# Designing a nanobody against a glutaredoxin family protein

The target is a glutaredoxin family protein from Gammaproteobacteria.

Target sequence: MTRRVAKLYVTDDCSLCDIALDMLIRSKVMSGVVLTTVDVALDDDLFTTYGDLIPVLAYAGNTMNWPFTMTDIESFIAQSEKRS

Starting nanobody, numbered sequentially along the chain: EVQLVESGGGLVQPGGSLRLSCTASGMISNINAMGWYRQAPGNQRELAATIFIGGFKVYADSVKGRFTISRDKNTVYLQMNSLKPEDTAVYYCHLIQIVTEDYGDEYWGQGTQVTVSS

The predicted pose of the binder on its target:
């Protein structure tokens, strides 16, 4: 079954990134997407863009910065699906 | 297509251990996550454990400290210790792989029964 990819921009040794990942995996709305992580430290452009903002959730051309709640995740995915 | 083959289920007494294995074969490209979901009769399928690319692991609260997930290439393992009657369920292997930068595929195994009963 084919699903759209959502990316979580992270880095190693990031406790907020671990918290965000756990929230995303447990979220019902995220069961409809493929979640992956992208290490910003491995790409200079990503580090410049996101390094101070991580964890950052990206989906369907939109981004949402930490902090976010379970409700924020639901709204973000729903709004991004409408624009797709 | 990807095929998932589970093994290692069975009947054990409370306090016992089982080790589940799941091997992926077929058109495998970029495995993003492999893991185990379980479903008891009358319940919804729920996460037991998953391991993501990069080594991130997530466990259901009910199994933390008793279950250990690990992966070797295309095979995921679930070591289940200190088993309880509440762990009785069909355990399904789950695989997510990335196909393009924007899309991935999801696959499920046929399930293996785990029964914890005295």
């Amino acid at each position: 079954m084919t699903r759209r990819v959502a990316k979580l921009y992270v880095t190693d040794d990031c406790s907020l990134c671990d918290i965000a990942l756990d929230m995303l995996i447990r979220s019902k709305v995220m069961s409809g997407v493929v979640l992956t992580t992208v290490d910003v430290a491995l790409d200079d452009d990503l580090f410049t863009t996101y390094g101070d903002l991580i964890p950052v959730l990206a989906y369907a051309g939109n981004t949402m910065n930490w902090p976010f709640t379970m409700t924020d995740i639901e709204s973000f995915i729903a709004q991004s699906e409408k624009r797709s | 297509e990807v095929q998932l083959v589970e093994s290692g289920g069975g009947l054990v007494q409370p306090g016992g251990s089982l080790r589940l294995s799941c091997t992926a074969s077929g058109m495998i490209s970029n495995i993003n996550a492999m893991g185990w979901y379980r479903q008891a009769p009358g319940n919804q399928r729920e996460l037991a454990a998953t391991i993501f690319i990069g080594g991130f692991k997530v466990y259901a609260d009910s199994v933390k400290g008793r279950f250990t997930i690990s992966r070797d290439k295309n095979t995921v393992y679930l070591q289940m210790n200190s088993l309880k009657p509440e762990d009785t369920a069909v355990y399904y292997c789950h695989l997510i792989q990335i196909v393009t930068e924007d899309y991935g595929d999801e696959y499920w195994g046929q399930g293996t029964q785990v029964t914890v009963s005295s």

Every structure and binding effect described here is computed, not measured.

## CDR1 and CDR2

What do N32K and F56M do to the starting nanobody? Predicted binding is improved, and this design becomes the incumbent, the base for further mutations. In CDR2, Phe56 touched only target Leu21, whereas flexible Met56 also reaches Val10, Cys17 and Asp18. In CDR1, Lys32 still rests against target Thr36 but loses asparagine's hydrogen bonds to it and to the Leu35 backbone. Binder Phe52 gains packing on target Thr36 and Thr37. Broader packing may outweigh the lost bonds.

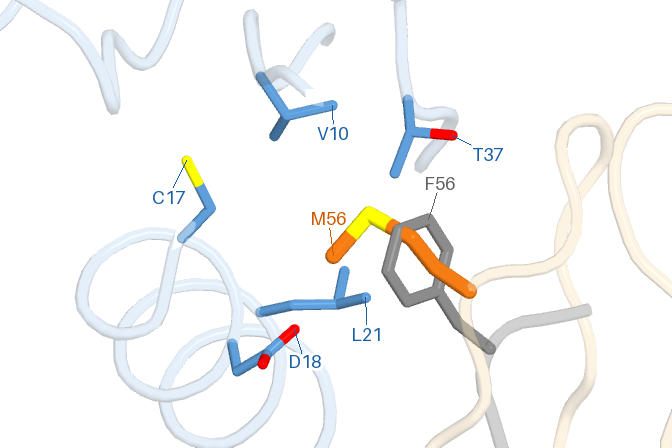
F56M is shown with the old side chain in gray, the new one in orange, and target Val10, Cys17, Asp18 and Leu21 in blue. Dashes in these pictures mark polar contacts in a single prediction; the text goes by what most predictions agree on, which may be fewer bonds.

## The CDR3 strand and its partners in CDR2

How does the incumbent respond to G54L with G104A? The modelled interaction gets much weaker. Binder Gly54 only grazed target Asp12, while Gly104 paired with the backbone of target Arg3. The design has no reliable placement on the target, and those modest contacts do not explain why.

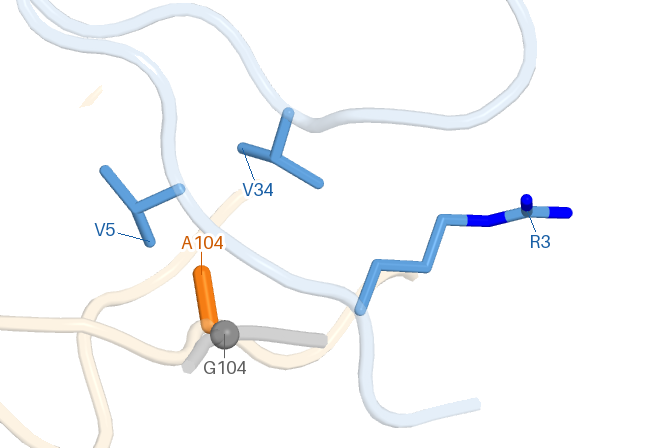
G104A is shown beside target Arg3, Val5 and Val34.

What follows from F52M, I98V and Y103F? Together they are predicted to diminish binding sharply, leaving no dependable pose. Binder Phe52 spanned target Leu21, Ile25 and Leu35 to Thr37, Ile98 covered target Val5, and Tyr103 hydrogen-bonded to target Arg4. Removing a ring, some aliphatic bulk and a hydroxyl may loosen several patches at once.

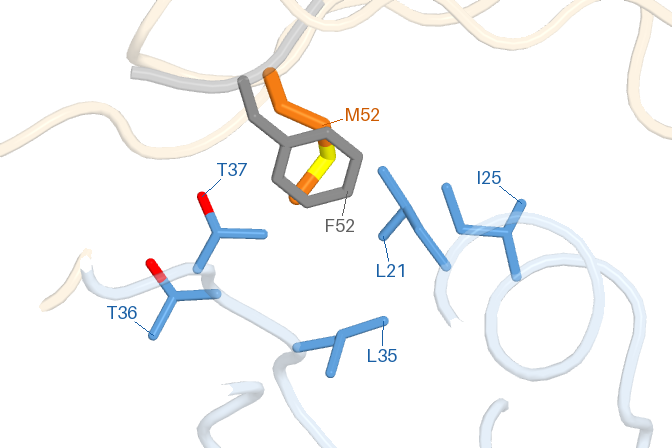
F52M appears among target Leu21, Ile25, Leu35, Thr36 and Thr37.

What happens when Y103R and E106K add positive charge to CDR3? Predicted binding is greatly reduced, and no convincing complex forms. Binder Tyr103 lay along target Thr2, Arg3 and Arg4, and Glu106 made a salt bridge with target Arg3. Repulsion from these arginines is a plausible cause.

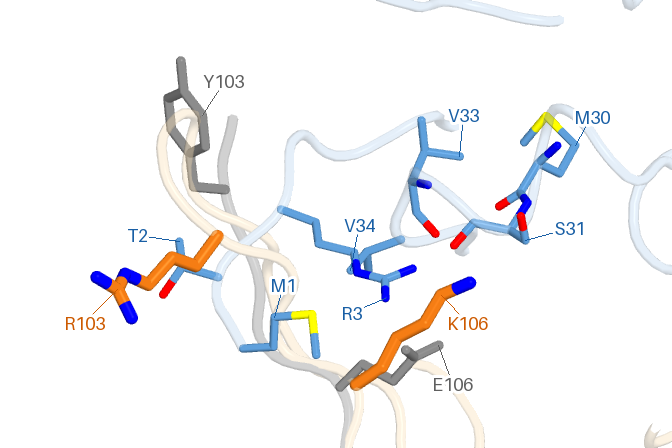
Y103R and E106K are overlaid on the earlier pose, near target Met1, Thr2 and Arg3.

And the uncharged mutations Y103L, G104S and E106T? They are predicted to be very harmful, with the binder's position again unresolved. They remove the ring beside target Arg4 and the charge partner of target Arg3, and alter the residue paired with its backbone. Losing these interactions may be costly even without repulsion.

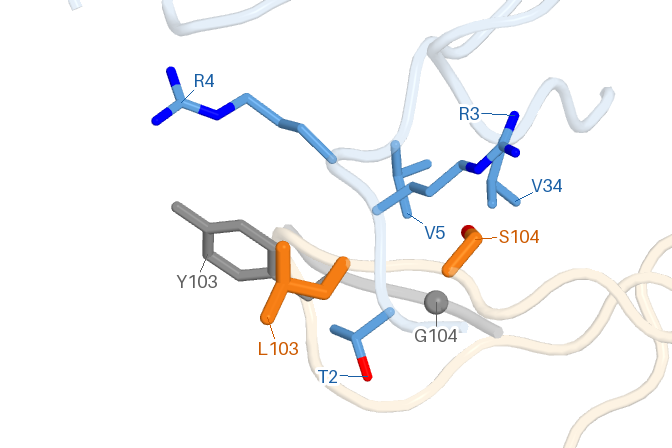
Y103L and G104S are overlaid on the earlier pose, along target Thr2 to Val5.

## CDR2 and the surrounding loops

How do I53T, G54L, M56L and G104A fare together? Predicted binding is reduced. Leu54 gains target Asp39 and Ala104 keeps the backbone pairing, but Thr53 loses a backbone hydrogen bond to target Thr37. Branched Leu56 meets target Val10, Leu21 and Thr37 while missing Cys17 and Asp18, which suggests that methionine's reach matters.

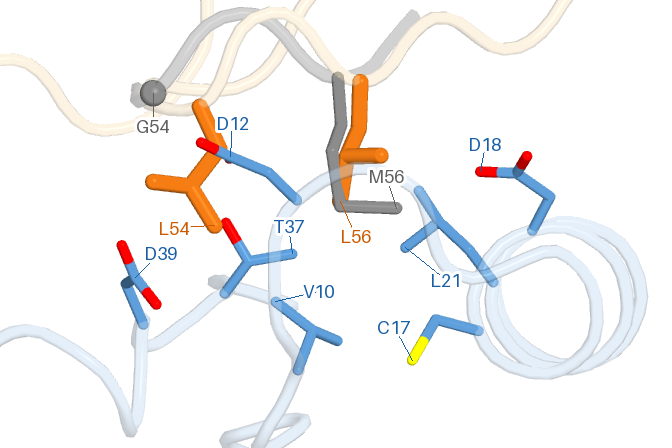
M56L and G54L are shown with target Val10, Cys17, Leu21, Thr37 and Asp39.

What about K32R, V58K, E101G and D105M? The modelled interaction gets far weaker, with no trustworthy pose. Binder Val58 sat against target Leu21, Asp22 and Ile25, where a long, charged lysine may fit poorly. The side chains that packed against target Thr36, bridged to Lys7 and hydrogen-bonded to Thr2 also change, so no single cause emerges.

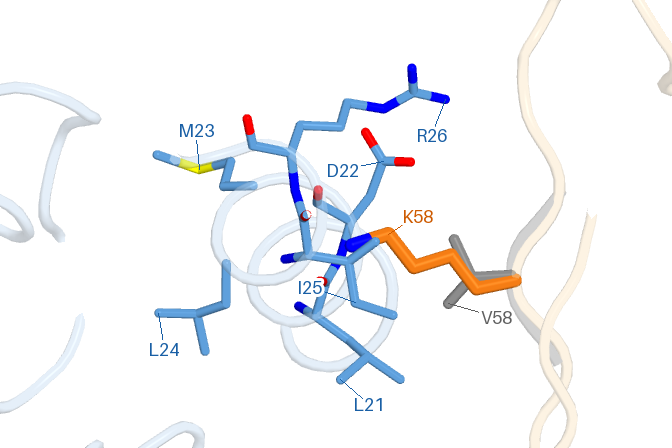
V58K is overlaid on the earlier pose, beside target Leu21 to Arg26.

What comes of K32D, I53T, G54L and Y59F? This set is predicted to boost binding, and all four mutations enter the incumbent. Asp32 adds a hydrogen bond to target Thr36, and Leu54 lies across target Thr37, Val38 and Asp39. Phe59 keeps the hydrogen bond to target Arg26, which uses the binder's backbone and needs no hydroxyl. The gains apparently offset Thr53 losing its bond to target Thr37 and binder Phe52 losing contact with target Thr36 and Thr37.

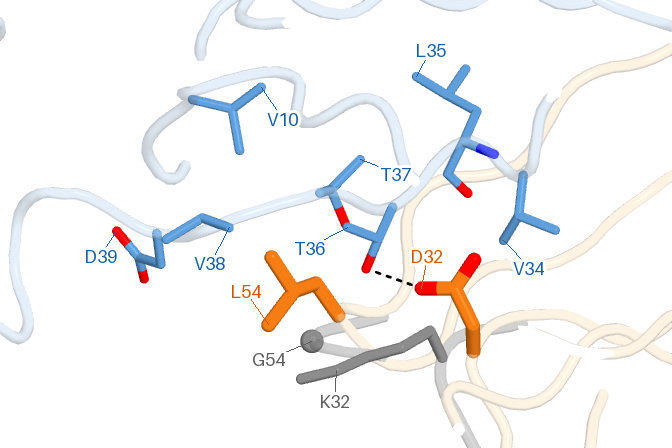
G54L and K32D are shown along target Val34 to Asp39.

Where do L54R and Y103N lead? They are predicted to be harmful. Arg54 forms a salt bridge with target Asp39 but gives up Thr37 and Val38. The smaller Asn103 keeps target Thr2 and loses Arg3 and Arg4, while binder Met56 leaves target Val10 and Cys17. The new charge pair seems not to repay the lost packing.

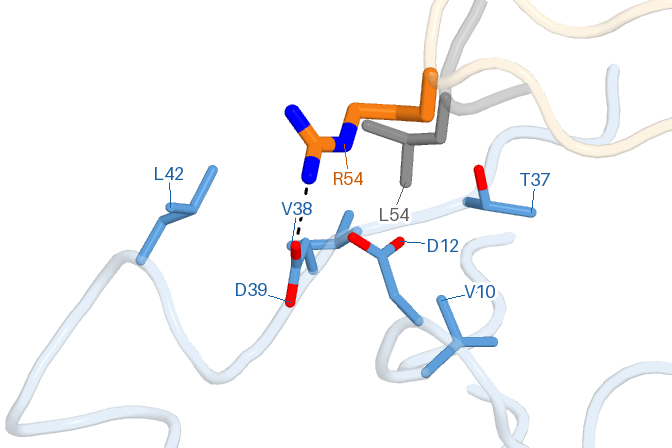
L54R appears near target Thr37, Val38 and Asp39.

What if CDR2 takes two lysines, L54K and M56K? The modelled interaction gets weaker. Lys54 trades leucine's packing for a hydrogen bond to the target's Thr37 backbone. Lys56 forms a salt bridge with target Asp18 and retains Leu21, but loses Val10, Cys17 and Thr37. Despite its acidic residues, this surface appears to prefer nonpolar cover.

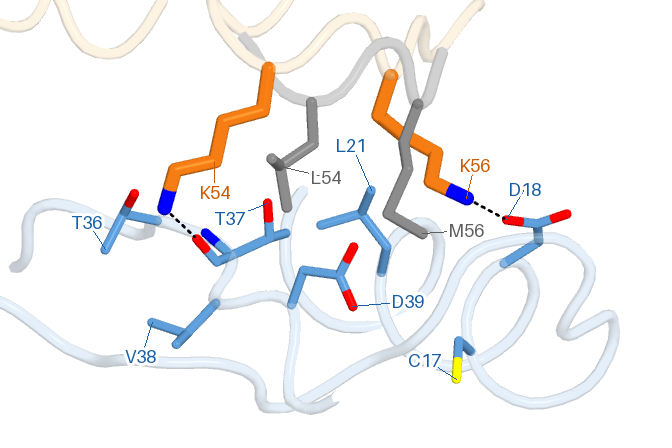
M56K and L54K are shown with target Asp18, Leu21, Thr37 and Asp39.

## Around the target's first strand

What is the effect of G55D, Q97I and G104A? Predicted binding is reduced. Binder positions 55 and 97 make no lasting contact before or after. Ala104 keeps its backbone bond and adds target Val34, and binder Phe52, Thr53 and Glu106 also gain contacts. Binder Leu54 slips off target Thr37 and Val38, but this mixed picture does not clearly explain the result.

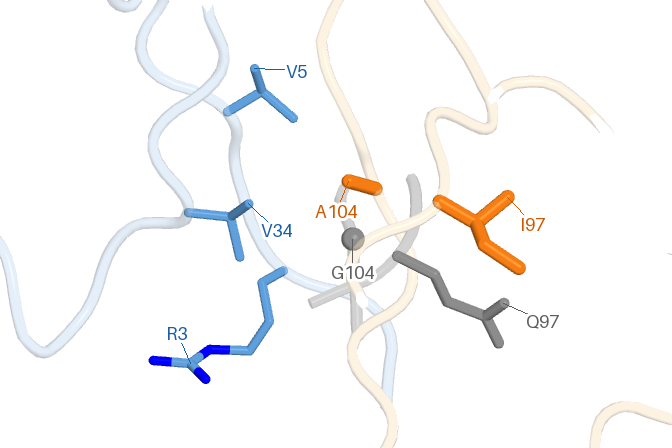
G104A and Q97I are shown with target Arg3, Val5 and Val34.

How does a design with V58A, T100S and G104A compare? Predicted binding is greatly improved, making it the new incumbent. Ala58 keeps target Ile25 while releasing Leu21 and Asp22. Ser100 drops a glancing contact with target Val5, which Ala104 now packs against while staying paired with target Arg3.

Elsewhere, binder Phe52 exchanges target Ile25 for Thr36 and Thr37, Asp32 now bonds to target Thr36 through its own backbone, and Leu54 leaves target Thr37. Smaller side chains may let the binder settle differently, although no mutation is isolated. G104A's earlier showings suggest that context matters.

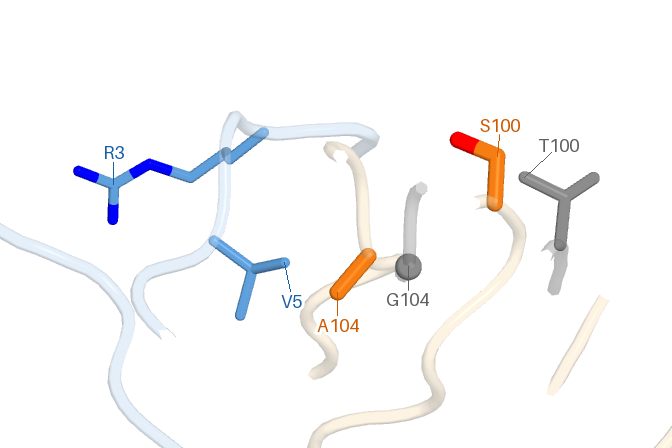
G104A and T100S are shown near target Arg3 and Val5, with the old binder overlaid on the new pose.

What do A33F, I98Q, D105F and E106L bring? They are predicted to diminish binding severely, and the binder cannot be placed with confidence. The incumbent's Ile98 packed against target Lys7 and Thr36, its Asp105 hydrogen-bonded to target Thr2, and its Glu106 bridged to target Arg3. Nonpolar side chains cannot make those polar links, and Phe33 may crowd target Leu35 and Thr36, which alanine only brushed.

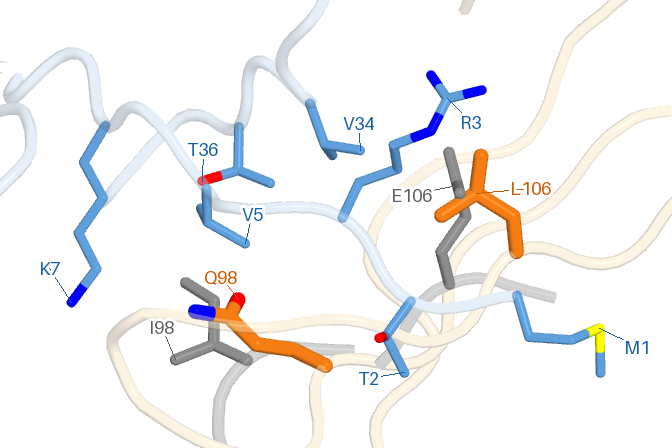
E106L and I98Q appear with target Arg3, Val5, Lys7 and Thr36.

What results from pairing L54Y with Y103G? The modelled interaction gets much weaker. Tyr54 keeps target Asp39 and swaps Thr11 and Asp12 for Leu42. Gly103 hardly meets the target, losing tyrosine's packing along Thr2 to Arg4 and its hydrogen bond to Arg4. The missing ring is a likely cause, though binder Asp32 and Thr53 also lose contacts.

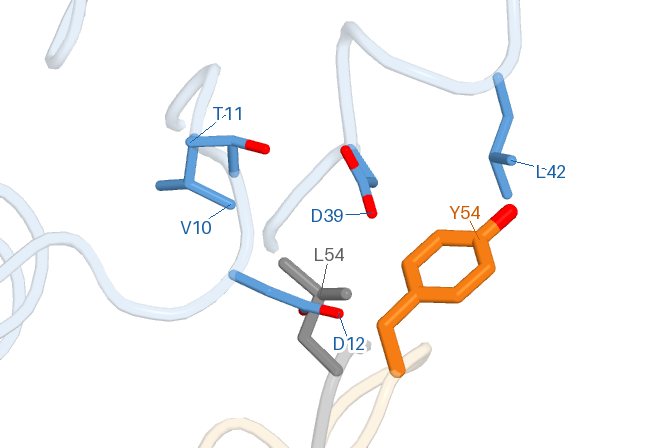
L54Y is shown beside target Thr11, Asp12, Asp39 and Leu42.

## The target strand around Thr36

How does the interface take D32W, A33G, F52P and M56E? Predicted binding is greatly reduced, and the binder shifts. Trp32 leaves target Thr36 for Val34 and the Leu35 backbone, while Gly33, Pro52 and Glu56 hold no stable contact. Binder Leu47 and Thr53 also disengage. Added CDR3 packing apparently cannot replace the hydrophobic support of CDR2.

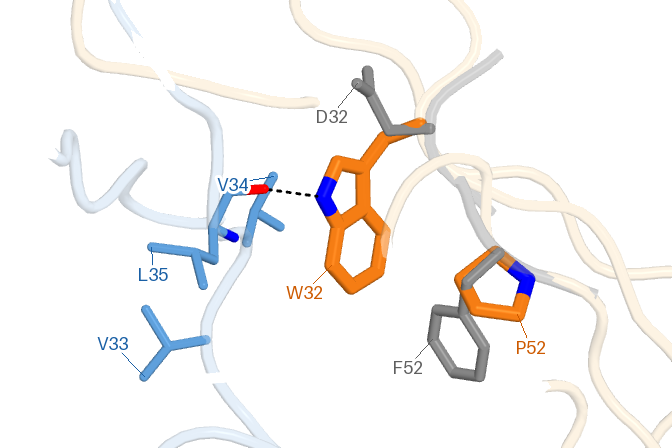
D32W and F52P are shown near target Val33 to Leu35, with the old binder overlaid on the new pose.

What changes with F52Q, T53S, I96Y and I98H? The combination is predicted to be very harmful. Gln52 hydrogen-bonds to the target backbone at Leu35 and Thr37, and Tyr96 does so at Leu35. However, Gln52 misses target Leu21 and Thr36, and Ser53 and His98 lose steady contact altogether. Here too, new polar bonds seem a poor exchange for packing.

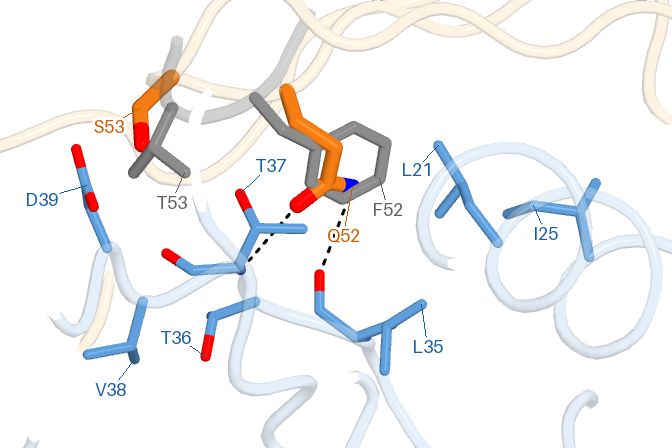
F52Q and T53S appear with target Leu21, Ile25 and Leu35 to Asp39.

## The whole interface

The best design overall is the incumbent produced by V58A, T100S and G104A. It differs from the start by N32D, I53T, G54L, F56M, V58A, Y59F, T100S and G104A. Its predicted binding is greatly improved, and its interface is modelled with confidence.

Final sequence: EVQLVESGGGLVQPGGSLRLSCTASGMISNIDAMGWYRQAPGNQRELAATIFTLGMKAFADSVKGRFTISRDKNTVYLQMNSLKPEDTAVYYCHLIQIVSEDYADEYWGQGTQVTVSS

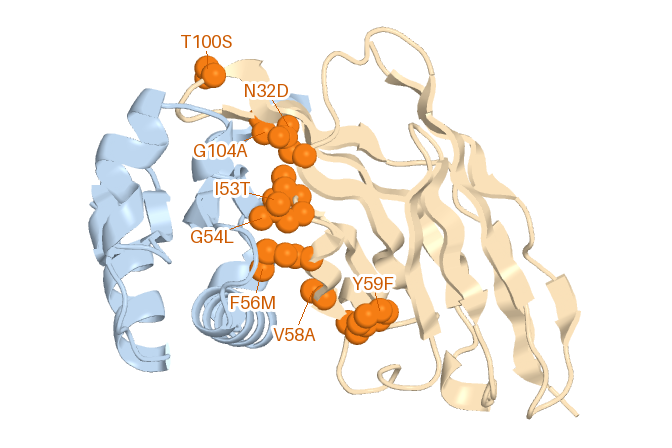
The final complex has the target in pale blue, the binder in pale orange, and side chains that differ from the start as orange spheres.

The predictions favor a CDR3 whose backbone pairs with target Met1, Arg3 and Val5. Its supporting side chains are Tyr103 along target Thr2 to Arg4, Asp105 bonding to target Thr2, and acidic Glu106 opposite target Arg3. Position 104 stays small, and aliphatic Ile96 and Ile98 cover target Val34, Lys7 and Thr36.

In CDR2 they favor nonpolar packing: aromatic Phe52 between target Leu21 and the Thr36 strand, Leu54 beside target Asp39, flexible Met56 reaching target Val10 and Cys17, and small Ala58 against target Ile25. Compact, polar Asp32 in CDR1 and Thr53 in CDR2 hydrogen-bond to target Thr36 and Thr37, while framework Asp61 and Lys64 form salt bridges with target Arg26 and Asp22.

They disfavor replacing binder Phe52 or Tyr103, placing positive charge near target Arg3 and Arg4, and trading CDR2 packing for charged or polar contacts. Every design combines mutations, so these preferences for individual positions remain inferences.